Design review of a minibinder against PTS lactose transporter subunit IIA

The binder covered a helical surface of PTS lactose transporter subunit IIA from Bacillota, where valine, methionine, isoleucine and leucine side chains lay among charged and polar residues.

Target sequence: MTNDSLEENLHENSELVEVAMKIILHAGDARLKSQTAIDKAKIKKFAESYELLDAAQEDIVLAHKAQTDIIQSEMAGVYHGNSLLFTHAQDTLMTIMSEIKLTLAIIELFEISVK

Starting minibinder, 94 residues: SDEMILELSIRLARRAAEHDSEDDARAVKIVISILAEKGGISSRILSRYYRRLKEIVRTVDPGTDVYRILREVMRIFEEMMRAAREREAAEANQ

In the starting design, the binder's first helix ran along this surface. Binder Ser1, Met4 and Ile5 gathered around target Glu18, while binder Leu8, Arg11 and Leu12 together covered target Met21, Ile24 and Leu25. Farther along, binder Arg15 and His19 met the target between Ile24 and Leu32. From the second helix, binder Ile30, Val31 and Ile34 lay against a patch formed by target Val17, Met21 and Leu85.

All structures and changes in binding described here were computed, and none was measured in the laboratory. Each design was made from, and compared with, the best one up to that point, called the working design.

Design 1. Asp23→Glu was predicted to strengthen binding. In the binder's second helix, the aspartate had made no steady contact with the target, whereas the glutamate formed a salt bridge with target Arg31. The extra methylene probably let the same negative charge reach its partner. The mutation was carried forward into the working design.

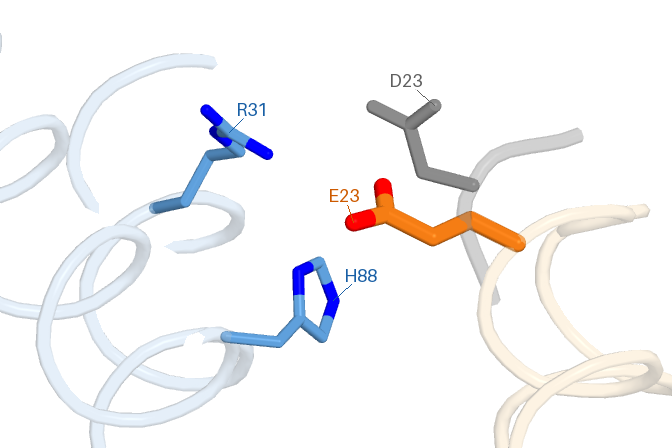
Binder Asp23→Glu beside target Arg31 and His88, with the old side chain in gray, the new one in orange and the target's residues in blue. Here and below, any dashes link polar atoms that lie close in one sampled model; the text follows the consensus of the predictions, so the two can differ.

Design 2. With Ser9→Asn + Arg15→Leu, the modelled binder fell far short of the working design. Both positions lay in the first helix. Binder Arg15 had hydrogen-bonded to the backbone of target Ile24 and Leu25, rested against Leu25, Gly28 and Leu32, and formed a salt bridge with Asp29. Leucine kept only the Gly28 contact, and the bridge from binder Glu23 to target Arg31 also disappeared. Binder Asn9 sat more closely against target Met21 than serine had, and binder Asp24 and Ile30 gained contacts with target His88 and Leu84, respectively. Losing the arginine's polar network was the likelier cause, although neither mutation was tried alone.

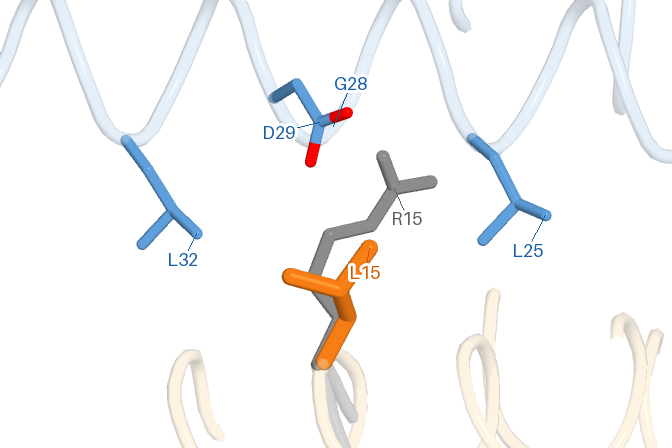
Binder Arg15→Leu with target Leu25, Gly28, Asp29 and Leu32, the old binder superimposed on the new pose.

Design 3. Leu12→Tyr pushed predicted binding sharply downward. Leucine at this first-helix position had nestled against target Met21, Ile24 and Leu25, but with tyrosine the binder could not be placed reliably on the target. A large ring tipped with a hydroxyl presumably fitted this aliphatic patch poorly.

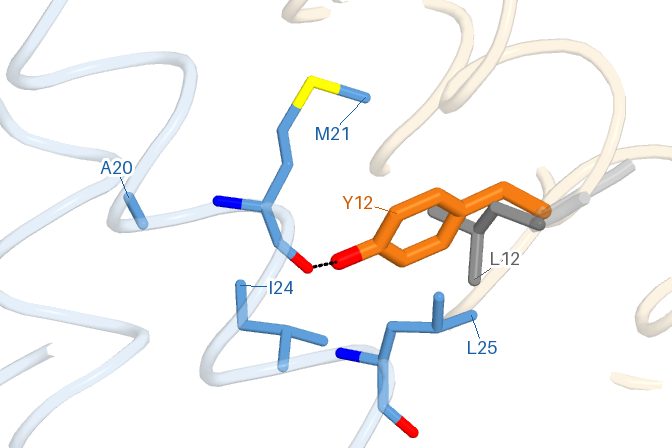
Binder Leu12→Tyr with target Ala20, Met21, Ile24 and Leu25.

Design 4. Leu12→His was expected to lower affinity greatly. Again the binding arrangement was uncertain, so no new contacts could be trusted. Histidine is smaller than tyrosine, which suggested that bulk was not the only difficulty: both put a flat ring with polar atoms where a branched hydrocarbon had been.

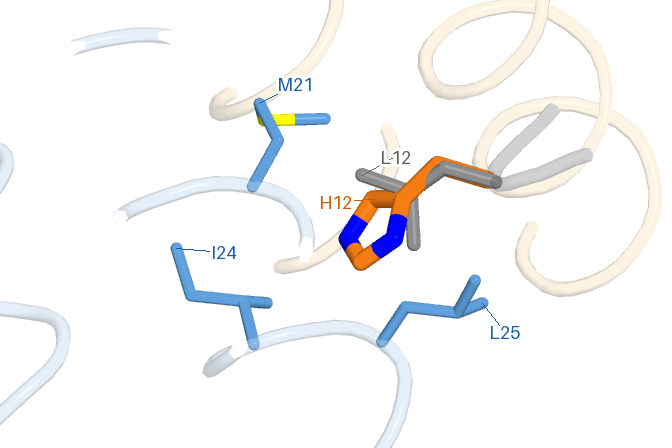
Binder Leu12→His with target Met21, Ile24 and Leu25.

Design 5. In this binder, Leu12→Trp + His19→Phe severely reduced computed binding. Binder His19 had leaned on target Leu32, but neither new ring could be located with confidence. Given the two single mutations at position 12, tryptophan was the natural suspect, though a contribution from phenylalanine could not be excluded.

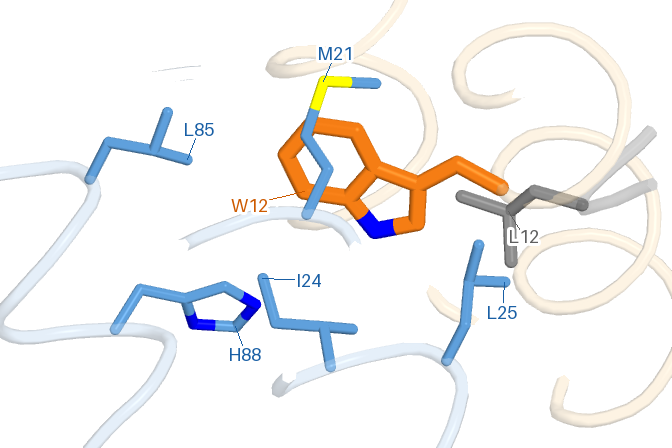
Binder Leu12→Trp with target Met21, Ile24, Leu25, Leu85 and His88.

Design 6. When Leu12→Ile + His19→Leu was introduced, predicted binding was much weakened. Binder Ile12 still met target Met21, Ile24 and Leu25, and binder Leu19 still met target Leu32. Nearby, however, binder Leu8 lost target Leu25 and binder Arg15 lost target Leu32, while binder Glu23 gained contact with target His88. Isoleucine's branch close to the backbone may have shifted the seating of the first helix, but the contacts did not fully explain so large a drop or separate the two mutations.

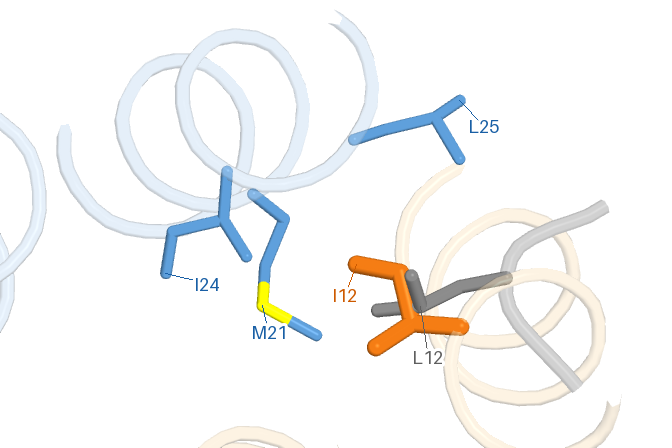
Binder Leu12→Ile with target Met21, Ile24 and Leu25.

Design 7. Ile5→Tyr + Glu37→Met was predicted to weaken binding greatly. Binder Ile5, early in the first helix, had fitted against target Ser14, Val17 and Glu18, whereas binder Glu37, in the second helix, had no steady partner on the target. No dependable arrangement emerged for the new complex. Crowding by the tyrosine seemed the more plausible cause, though it was not isolated.

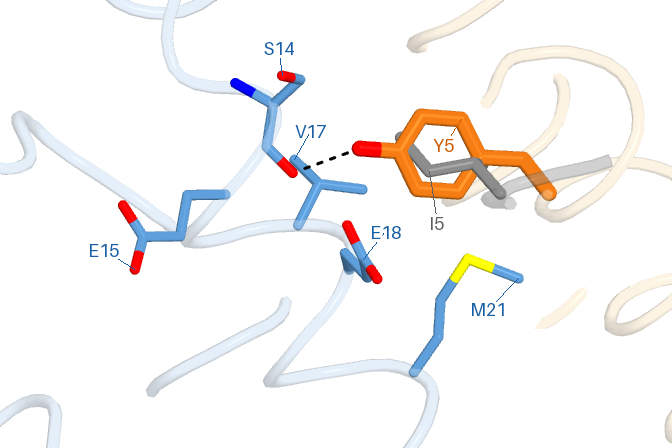
Binder Ile5→Tyr with target Ser14, Glu15, Val17, Glu18 and Met21.

Design 8. With Arg11→Leu, the modelled binder underperformed the working design. This first-helix arginine had lain against target Leu25, which the shorter leucine only grazed. Binder Glu23 gained packing with target His88 and a hydrogen bond to target Thr92, without making up the difference. Reach apparently mattered more here than added hydrophobicity.

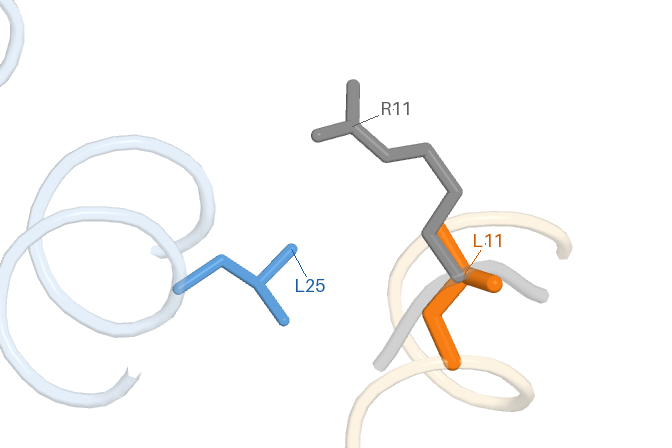
Binder Arg11→Leu with target Leu25.

Design 9. Ile34→Val pushed predicted binding downward. Isoleucine in the second helix had rested on target Val17, and valine, one carbon smaller, scarcely reached it. Binder Arg11 also lost its contact with target Leu25. Packing was thus thinner in two places, but these contacts did not establish which change, if either, was responsible.

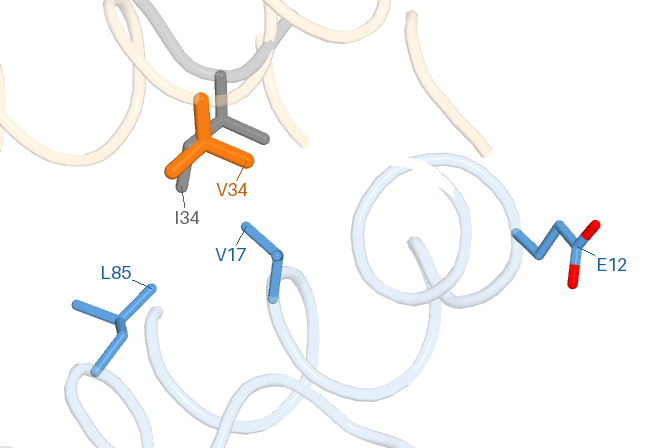
Binder Ile34→Val with target Glu12, Val17 and Leu85.

Design 10. Met4→Ile + Ile5→Met was expected to lower affinity. The swapped first-helix neighbours kept their target partners, Glu18 for position 4 and Ser14, Val17 and Glu18 for position 5. Farther along, binder Leu12 lost target Ile24, while binder Glu23 gained target His88. The altered shapes may have disturbed packing along the helix, an effect that could not be assigned to either mutation alone.

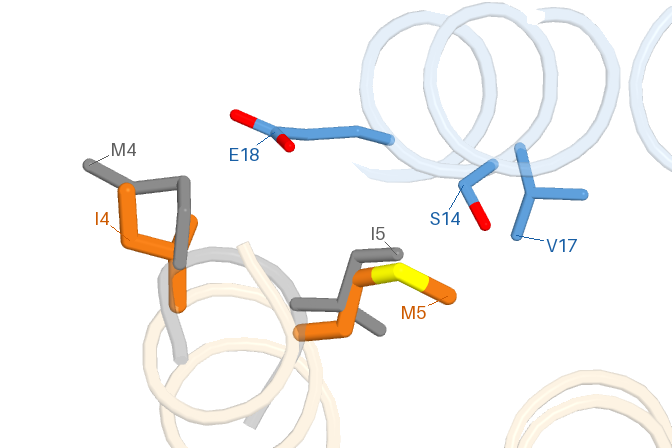
Binder Met4→Ile + Ile5→Met with target Ser14, Val17 and Glu18.

Design 11. In this binder, Ile34→Asn did not appreciably alter computed binding. Asparagine gave up the packing against target Val17 and found no steady replacement, while binder Glu23 gained a hydrogen bond to target His88. The Val17 contact from position 34 therefore appeared dispensable, and its loss alone could not explain why valine had fared worse. The working design kept Ile34.

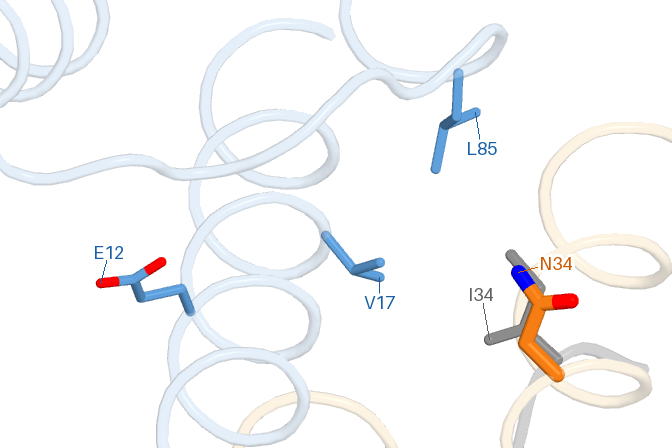
Binder Ile34→Asn with target Glu12, Val17 and Leu85.

Design 12. When Ile30→Ala + Val31→Ala was introduced, predicted binding improved. In the working design, binder Ile30 had only brushed target Leu85, and alanine did the same. Binder Ala31 kept the valine's contact with target Met21 but lost that with Val17. Meanwhile binder Glu23 gained both a hydrogen bond and packing with target His88. Smaller side chains may have let the second helix settle more favorably, although neither alanine was assessed separately. Both joined Glu23 in the working design.

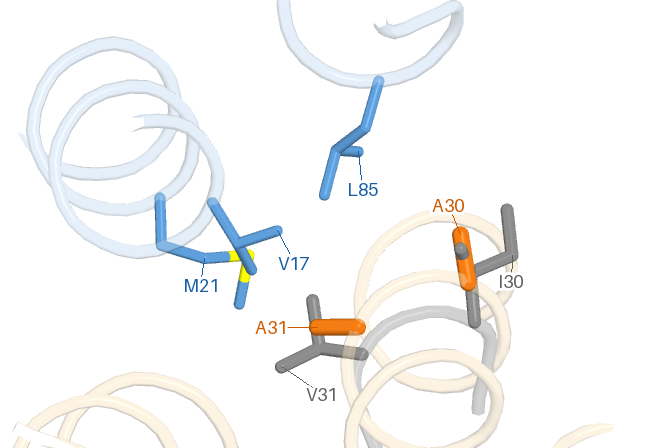
Binder Ile30→Ala + Val31→Ala with target Val17, Met21 and Leu85.

Design 13. Met4→Lys + Arg71→Glu was predicted to leave binding about the same. Binder Lys4 lay against target Glu18 as methionine had, with no salt bridge despite the opposite charges. Position 71, in the binder's fourth helix, made no steady target contact before or after. The similar contacts matched the similar outcome, and neither mutation was kept.

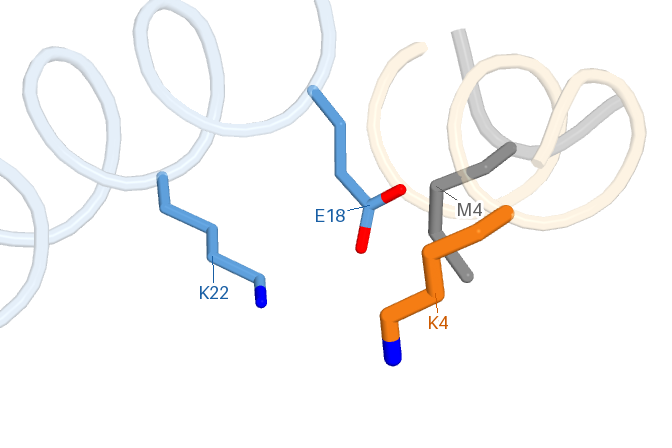
Binder Met4→Lys with target Glu18 and Lys22.

Design 14. With Lys38→Arg, the modelled binder performed much like the working design. The second-helix lysine had hydrogen-bonded to target Ser14, whereas arginine made only glancing contact there. That bond probably contributed little, as is common for surface hydrogen bonds that compete with water. Lys38 stayed.

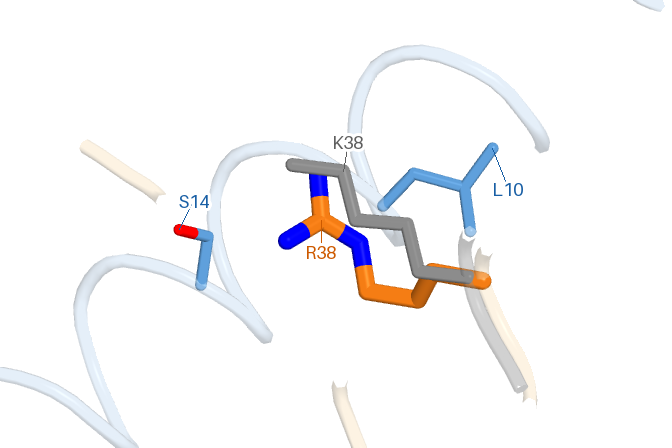
Binder Lys38→Arg with target Leu10 and Ser14.

Design 15. Asp24→Lys pushed predicted binding steeply downward. This second-helix position had little direct contact in either form: aspartate skimmed target Ile24, and lysine skimmed target Gly28. The larger changes came in the first helix, where binder Arg15 lost its hydrogen bonds to the backbone of target Ile24 and Leu25, and binder Leu8 lost target Leu25. The aspartate may have helped to position Arg15, which a positive charge would tend to repel.

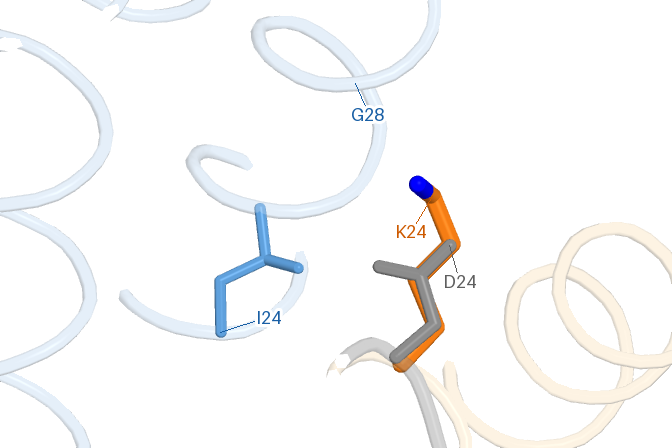
Binder Asp24→Lys with target Ile24 and Gly28.

Design 16. Ala31→Gln was expected to lower affinity greatly. Binder Ala31 had sat against target Met21, and with glutamine the complex had no trustworthy arrangement. Since both valine and alanine had been accommodated here, a longer, polar side chain probably lacked either room or a hydrogen-bonding partner on this hydrophobic patch.

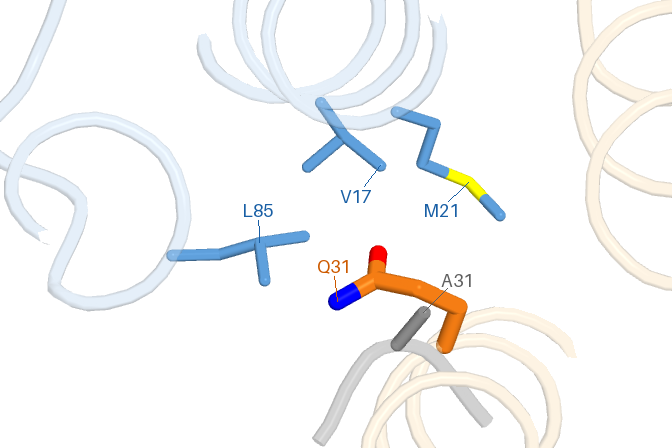
Binder Ala31→Gln with target Val17, Met21 and Leu85.

Design 17. In this binder, Glu23→Lys sharply reduced computed binding. Lysine still lay against target His88, but the hydrogen bond to it and the salt bridge with target Arg31 were gone. Binder Leu8 also lost contact with target Lys22. Together with the earlier change from aspartate, this suggested that position 23 needed both negative charge and sufficient length.

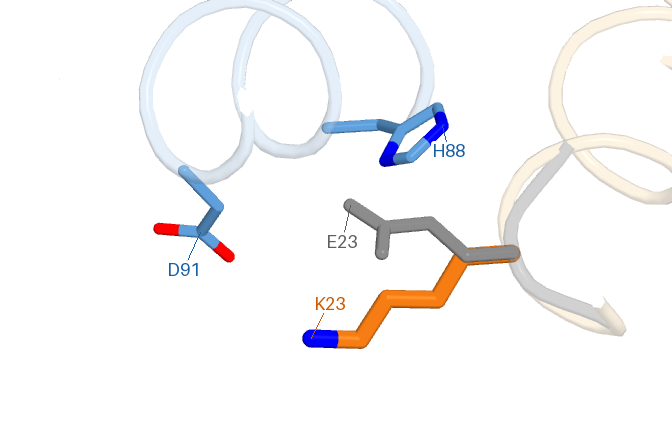
Binder Glu23→Lys with target His88 and Asp91, the old binder superimposed on the new pose.

The best design overall was design 12, which carried Asp23→Glu + Ile30→Ala + Val31→Ala relative to the start. It was predicted to bind far better than the starting design, and its interface was modelled with confidence.

Final sequence: SDEMILELSIRLARRAAEHDSEEDARAVKAAISILAEKGGISSRILSRYYRRLKEIVRTVDPGTDVYRILREVMRIFEEMMRAAREREAAEANQ

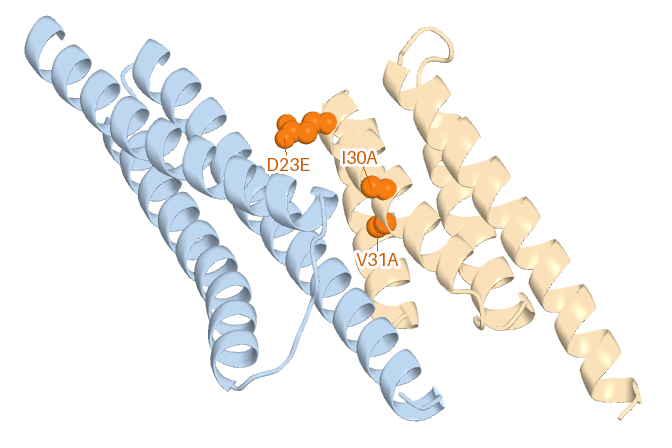
The whole final complex, with the target in pale blue, the binder in pale orange and the side chains that differ from the start as orange spheres.

Against this target, the predictions favored a first helix that laid aliphatic side chains along the target's Val17, Met21, Ile24 and Leu25. Binder Ile5, Leu8 and Leu12 supplied that packing, although Leu8 was never varied. Every design that replaced Leu12 fared far worse, including those with tyrosine or histidine as the sole mutation. Arginine was preferred to leucine at binder position 11, apparently for its reach, and probably also at position 15, where it engaged the target's backbone and Asp29. The evidence for binder Ile5, Arg15 and His19 came only from paired mutations.

On the second helix, the predictions favored glutamate at binder position 23, facing target Arg31 and His88, along with aspartate retained at 24 and the pair of alanines at 30 and 31. There was some latitude at binder positions 4, 38 and 71, and position 34 accepted asparagine but not valine. The changes they most clearly advised against were a ring at binder position 12, lysine at 23 or 24, and a long polar side chain such as glutamine at 31.